# Designing an antibody Fv against a transglycosylase SLT domain protein

The target is a transglycosylase SLT domain-containing protein from a Rhodospirillaceae bacterium, and the sequence used may be a single domain of it. Its site combines helices and loops, with charged, polar and aromatic side chains.

Target: MSIDEWVNFLNWLVYGGGALLAIGLWRKQGKKTGGVDVSDSQPFDSIKQQFQADQYAPYSAEATQLFATAAPYAKVSPAWSTQRQLHRLLEKESAGWVGIPNYTYGQGKAGQRHGSDISKPRNRARWVNVHAELKQGIIGAKSTATGLGQLLLGNTKIYYPEKELGIGDAFNEAVGFLSYIKDRYGSPAAALDFHDRQGWY

Starting Fv: VH: EVQLVESGGGLVQPGGSLRLSCAASGFDIEENRMHWVRQAPGKGLEWVGWIRVDMGLTDYADSVKGRFTISADTSKNTAYLQMNSLRAEDTAVYYCARQDGVKMYWGQGTLVTVSS VL: DIQMTQSPSSLSASVGDRVTITCRASQDVRFMVAWYQQKPGKAPKLLIYSADYLESGVPSRFSGSGSGTDFTLTISSLQPEDFATYYCQQDDDNPPTFGQGTKVEIK

Numbering runs sequentially along each chain, not by an antibody scheme. Binder residues are marked heavy or light, and unmarked residues are the target's. All structures and binding effects here are inferred by computation, and none is measured.

Initially, heavy R33 and R52 form salt bridges with target D183, and CDR-H2 rests against I158 and Y159. CDR-L3 follows L152 to N155, while CDR-L1 reaches K142, F194 and W200. Each candidate is compared with the reference, the best design up to that point.

## Light N94I

This CDR-L3 mutation is predicted to bind worse. Like the asparagine, isoleucine hydrogen-bonds through its backbone to target N155 and packs against I158, and it also reaches Y159. The contacts do not explain the loss, though a β-branched side chain may suit this loop poorly.

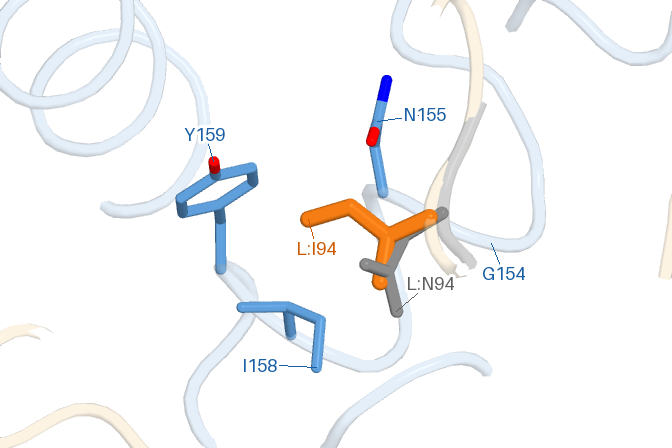
Light N94I beside target G154, N155, I158 and Y159, with the old side chain gray, the new one orange and target residues blue. These views use one predicted model apiece and draw its polar contacts as dashes; the text goes by what most predictions agree on, which may be fewer bonds.

## Heavy L57F, light D28S and light N94G

Together these mutations underperform badly in silico. In the reference, heavy L57 (CDR-H2) lies against target Y159, light D28 (CDR-L1) pairs backbones with K142, and light N94 meets N155 and I158. The candidate cannot be placed reliably, so its contacts are unknown and no one mutation can be blamed.

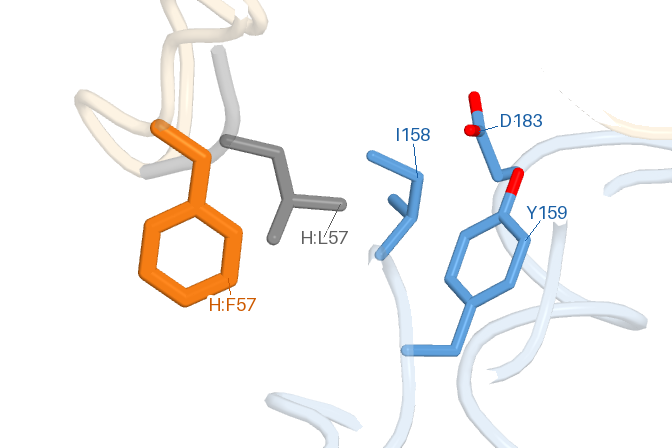
Heavy L57F, laid onto the earlier design's pose, near target I158, Y159 and D183.

## Heavy R33E

Reversing this CDR-H1 charge is predicted to destabilize the complex severely. The arginine hydrogen-bonds to target Y159 and pairs with D183. With glutamate, the Fv adopts a different pose in which the new side chain pairs with target R122. Repulsion from D183 is the likely cause.

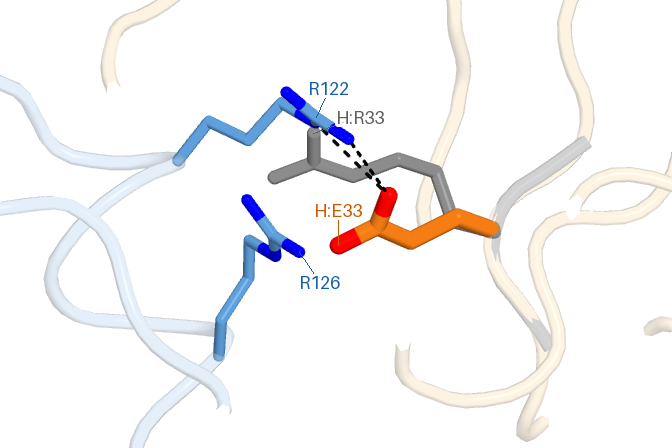
Heavy R33E near target R122 and R126, with the old binder laid onto the new pose.

## Heavy R52S and light D93E

The calculation strongly disfavors this pair. Heavy R52, in CDR-H2, holds both the carboxylate and the backbone of target D183, which a short, neutral serine is unlikely to reproduce. Light D93, in CDR-L3, hydrogen-bonds to the backbone of G154 and N155, where a longer acid might overreach. No dependable pose emerges, and either mutation could be responsible.

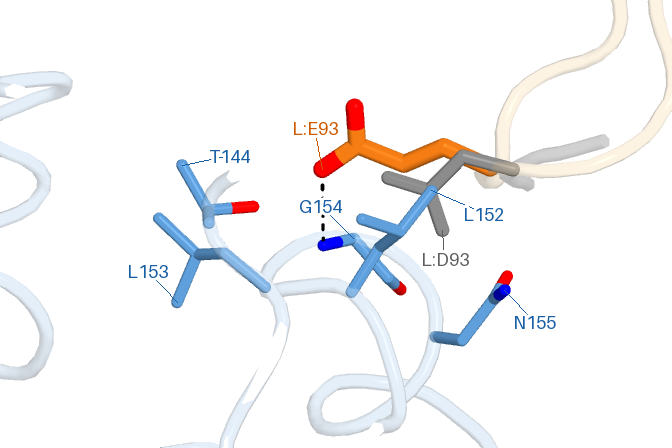
Light D93E with target T144 and L152 through N155.

## Heavy R52W

Tryptophan here is computed to be highly unfavorable. It packs against target I158, Y159 and D183 but gives up the arginine's salt bridge and hydrogen bond. The pose shifts, and heavy M55 leaves S179, K182 and D183. Although heavy D54 picks up K75 and K182, this apparently cannot replace the charged anchor on D183.

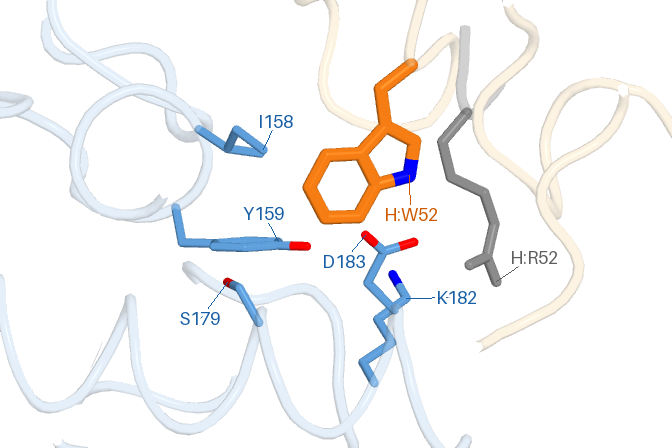
Heavy R52W among target I158, Y159, S179, K182 and D183.

## Light D52N

This CDR-L2 mutation outperforms the reference in silico. Neither the acid nor the amide touches the target consistently, so direct contacts offer no explanation. Removing a negative charge may act indirectly. Light D52N is carried forward in the new reference.

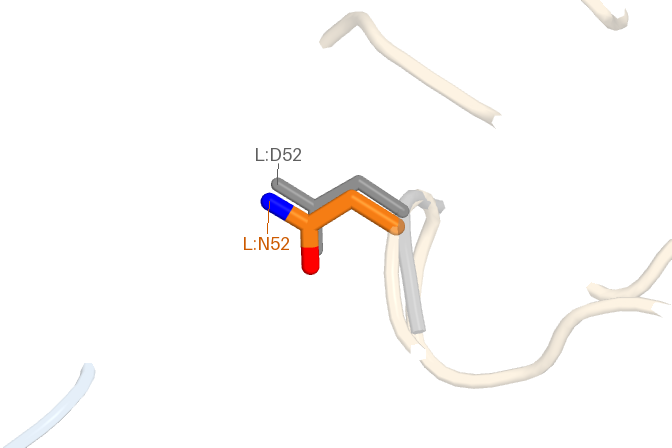
Light D52N, with no target residue close enough to be drawn.

## Heavy E31D and light N94S

This candidate is predicted to bind far worse. Heavy position 31, in CDR-H1, has no steady contact with either acid. Light S94 retains the contacts with target N155 and I158 and adds G154. Yet the pose shifts, heavy R52 loses D183, and heavy R33 loses its hydrogen bond to Y159. Those losses may account for the result, but which mutation triggers them is unclear.

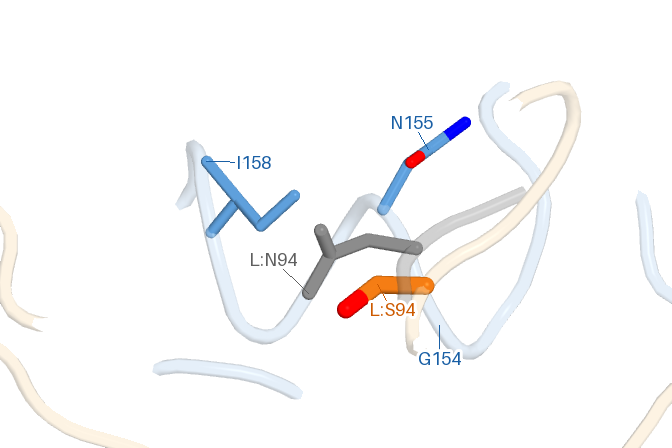
Light N94S beside target G154, N155 and I158.

## Light E55D

Shortening this CDR-L2 acid leaves predicted binding essentially unchanged. The charge is conserved and neither residue steadily engages the target. The reference keeps its glutamate.

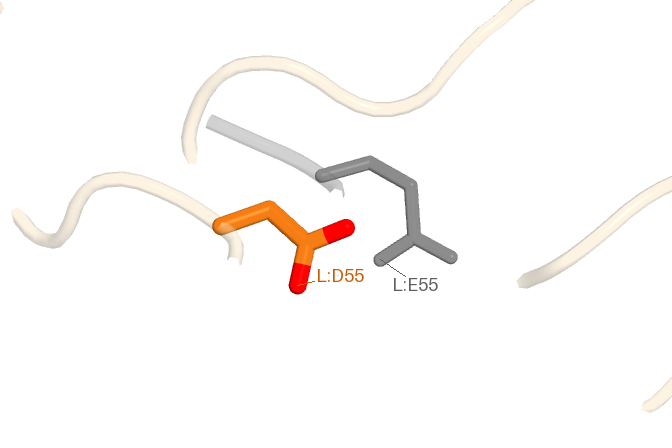
Light E55D, with no target residue near enough to show.

## Heavy M55Y and heavy L57N

These CDR-H2 mutations are disfavored by the calculation. Heavy M55 lies across target S179, K182 and D183, whereas the tyrosine rests on K75 and hydrogen-bonds to the backbone of Y73 and A74. Heavy N57 trades leucine's packing on Y159 for a hydrogen bond to the I158 backbone. In the shifted pose, heavy R52 again loses D183, which the new bonds seemingly fail to offset.

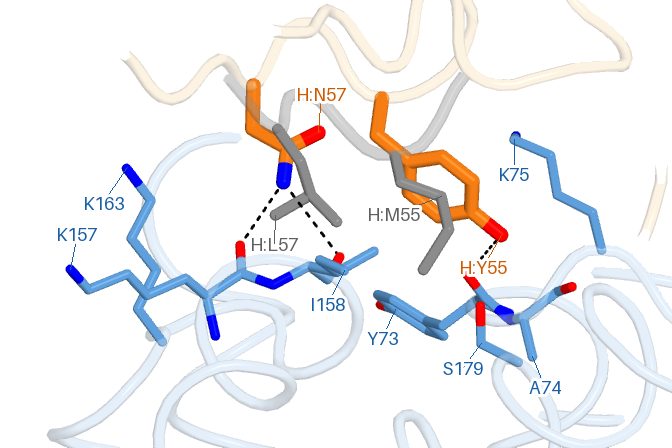
Heavy M55Y and L57N near target Y73, A74, K75, I158 and S179, with the old binder laid onto the new pose.

## Heavy V102L, light F31Y and light D92R

The combination is predicted to stabilize the complex. In CDR-H3, leucine reaches target F194, where valine had no steady contact. In CDR-L1, light Y31 keeps the phenylalanine's packing on Q198 and W200, adds F194 and H195, and hydrogen-bonds to Y185. A ring bearing a hydroxyl seems well suited to this aromatic but partly polar patch. In CDR-L3, light R92 packs on L152 and bonds through its backbone to N155, just as the aspartate did.

Nearby, light Q27 gains hydrogen bonds to target T144, light R30 exchanges a hydrogen bond to Y180 for a salt bridge with E93, and light M32 leaves F194. The mutations cannot be credited individually, and all three enter the reference.

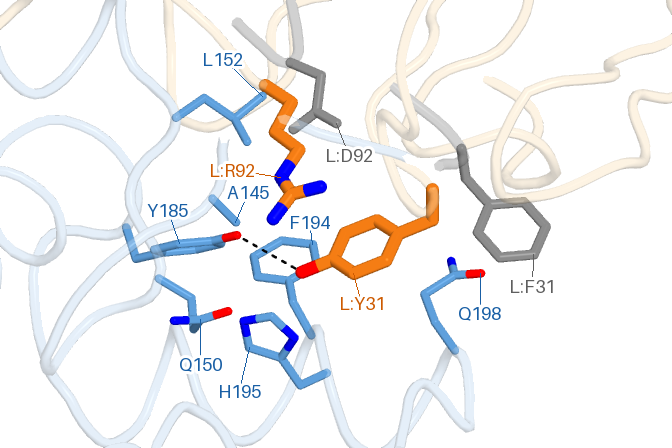
Light F31Y and D92R with target Q150, L152, Y185, F194, H195 and Q198.

## Light R30K

Lysine at this CDR-L1 position underperforms in silico. It still packs on target W200 but loses the salt bridge to E93, and light S50 loses a backbone hydrogen bond to Q198. Positive charge alone appears insufficient, perhaps because reaching E93 takes arginine's longer, forked side chain.

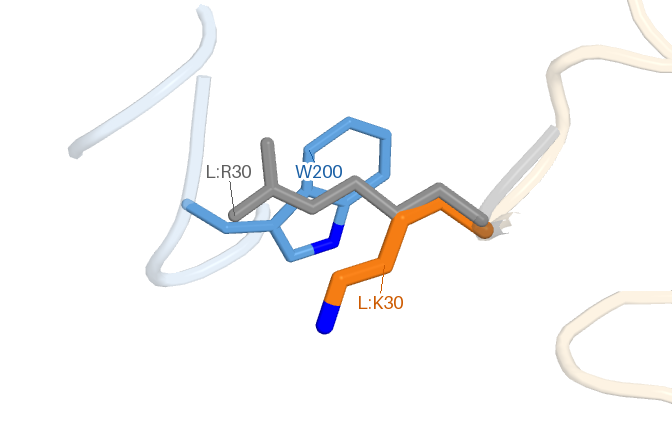
Light R30K beside target W200, with the old binder laid onto the new pose.

## Heavy W50F, heavy L57Y and light R92Y

These aromatic substitutions are computed to be very unfavorable. In CDR-H2, heavy F50 packs on target I158 as the tryptophan did, while heavy Y57 sits on I158 instead of Y159. Light Y92 preserves the contacts with L152 and N155. The clearer damage is indirect: heavy R52 abandons D183 for Y159 and S179, and heavy R33 loses its hydrogen bond to Y159. Reshaping CDR-H2 may be responsible, though no mutation is isolated.

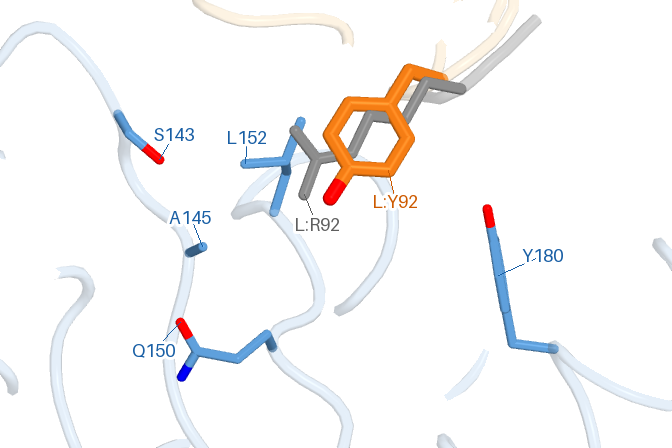
Light R92Y among target S143, A145, Q150, L152 and Y180.

## Heavy M55A and heavy D59E

This CDR-H2 pair is predicted to bind worse. Alanine gives up the methionine's packing on target S179, K182 and D183 and only grazes K75. Heavy E59 rests on I158 as the aspartate did. Heavy R52 also loses its hydrogen bond to the D183 backbone, suggesting that methionine helps seat the loop, although the glutamate may contribute to the loss.

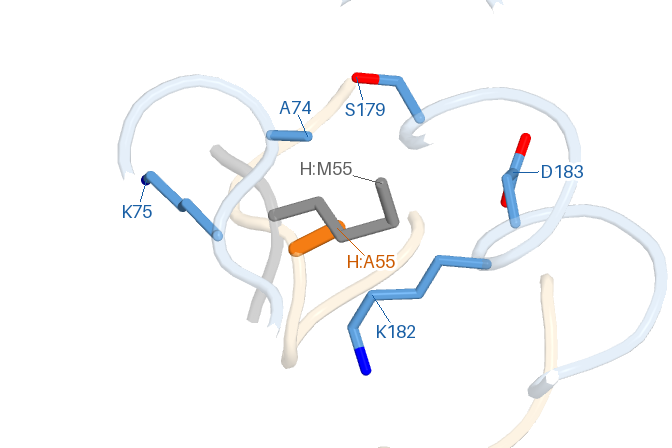
Heavy M55A near target A74, K75, S179, K182 and D183.

## Light R30F and light Y31K

Predicted binding is much worse with these CDR-L1 mutations. Both new residues touch target W200, but phenylalanine cannot form the salt bridge to E93, and lysine loses the tyrosine's contacts with Y185, F194, H195 and Q198. Light Q27 also loses its bond to the T144 backbone. The loop still carries a cation and a ring, so their placement probably matters.

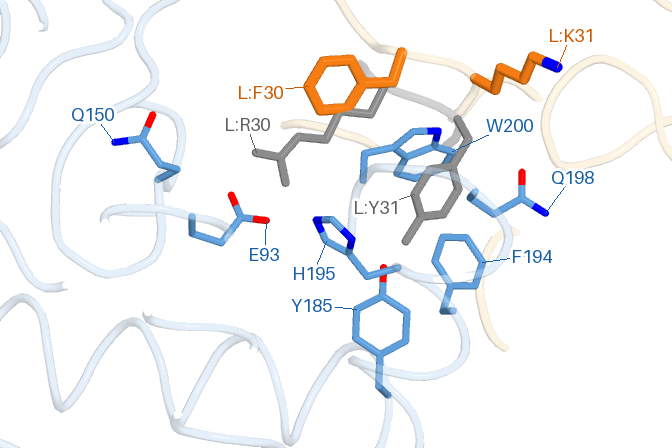
Light Y31K and R30F with target E93, Y185, F194, H195, Q198 and W200.

## Heavy R33K and heavy L102P

The calculation favors this pair. Heavy K33 keeps the salt bridge with target D183, and it sheds both the hydrogen bond to Y159 and the arginine's close approach to the like-charged R184. Heavy P102 gives up leucine's packing on F194 and just brushes R184. Light M32 now packs on R184, while light S50 and N52 lose hydrogen bonds they make to Q198 in the reference. Reduced repulsion or a stiffer CDR-H3 could explain the gain, but the two cannot be separated. Both mutations are kept.

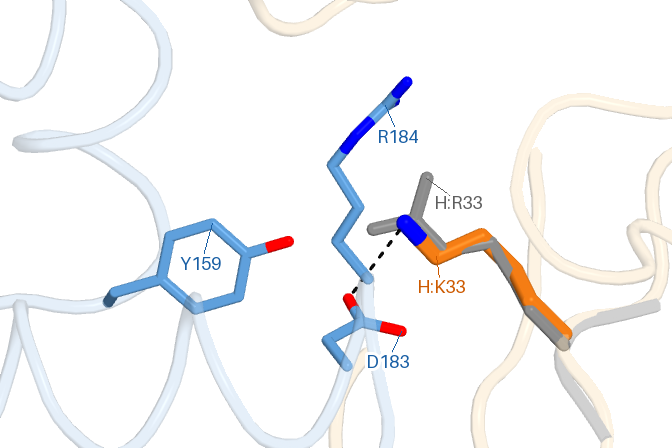
Heavy R33K beside target Y159, D183 and R184.

## The resulting design

That candidate is the best overall, carrying heavy R33K and V102P with light F31Y, D52N and D92R. It is predicted to bind far better than the starting Fv, and its interface is modelled with confidence.

Final Fv: VH: EVQLVESGGGLVQPGGSLRLSCAASGFDIEENKMHWVRQAPGKGLEWVGWIRVDMGLTDYADSVKGRFTISADTSKNTAYLQMNSLRAEDTAVYYCARQDGPKMYWGQGTLVTVSS VL: DIQMTQSPSSLSASVGDRVTITCRASQDVRYMVAWYQQKPGKAPKLLIYSANYLESGVPSRFSGSGSGTDFTLTISSLQPEDFATYYCQQDRDNPPTFGQGTKVEIK

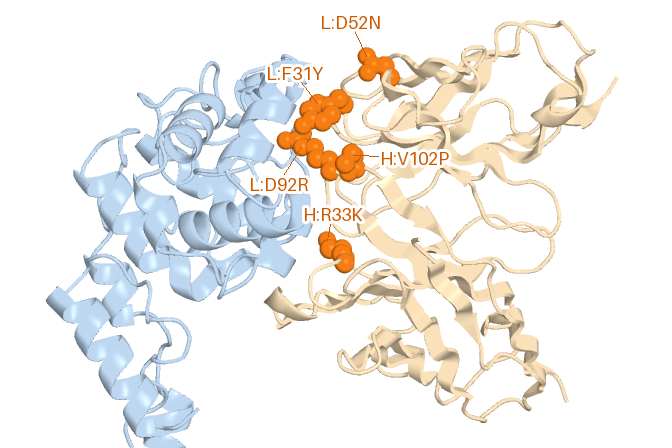
The whole final complex, with the target pale blue, the binder pale orange and side chains that differ from the start as orange spheres.

## What this target wants from a binder

The predictions favor positive charge around target D183, from arginine at heavy 52 and a basic residue at heavy 33, where the best design has lysine. Around that anchor they favor keeping heavy M55 across S179, K182 and D183, heavy L57 on Y159, and heavy W50 on I158, although these were changed only in combinations.

On the light chain, they favor arginine at 30 to span target E93 and W200, and neutral asparagine over aspartate at 52. The best design also sets light Y31 against the Y185, F194, H195 and W200 patch. Its CDR-L3 follows L152 to N155, largely through backbone hydrogen bonds, with light D93 and N94 retained.

The calculations argue against an acid at heavy 33, tryptophan at heavy 52, lysine at light 30 and isoleucine at light 94. More generally, they disfavor changes that pull heavy R52 off D183, even when new contacts appear elsewhere.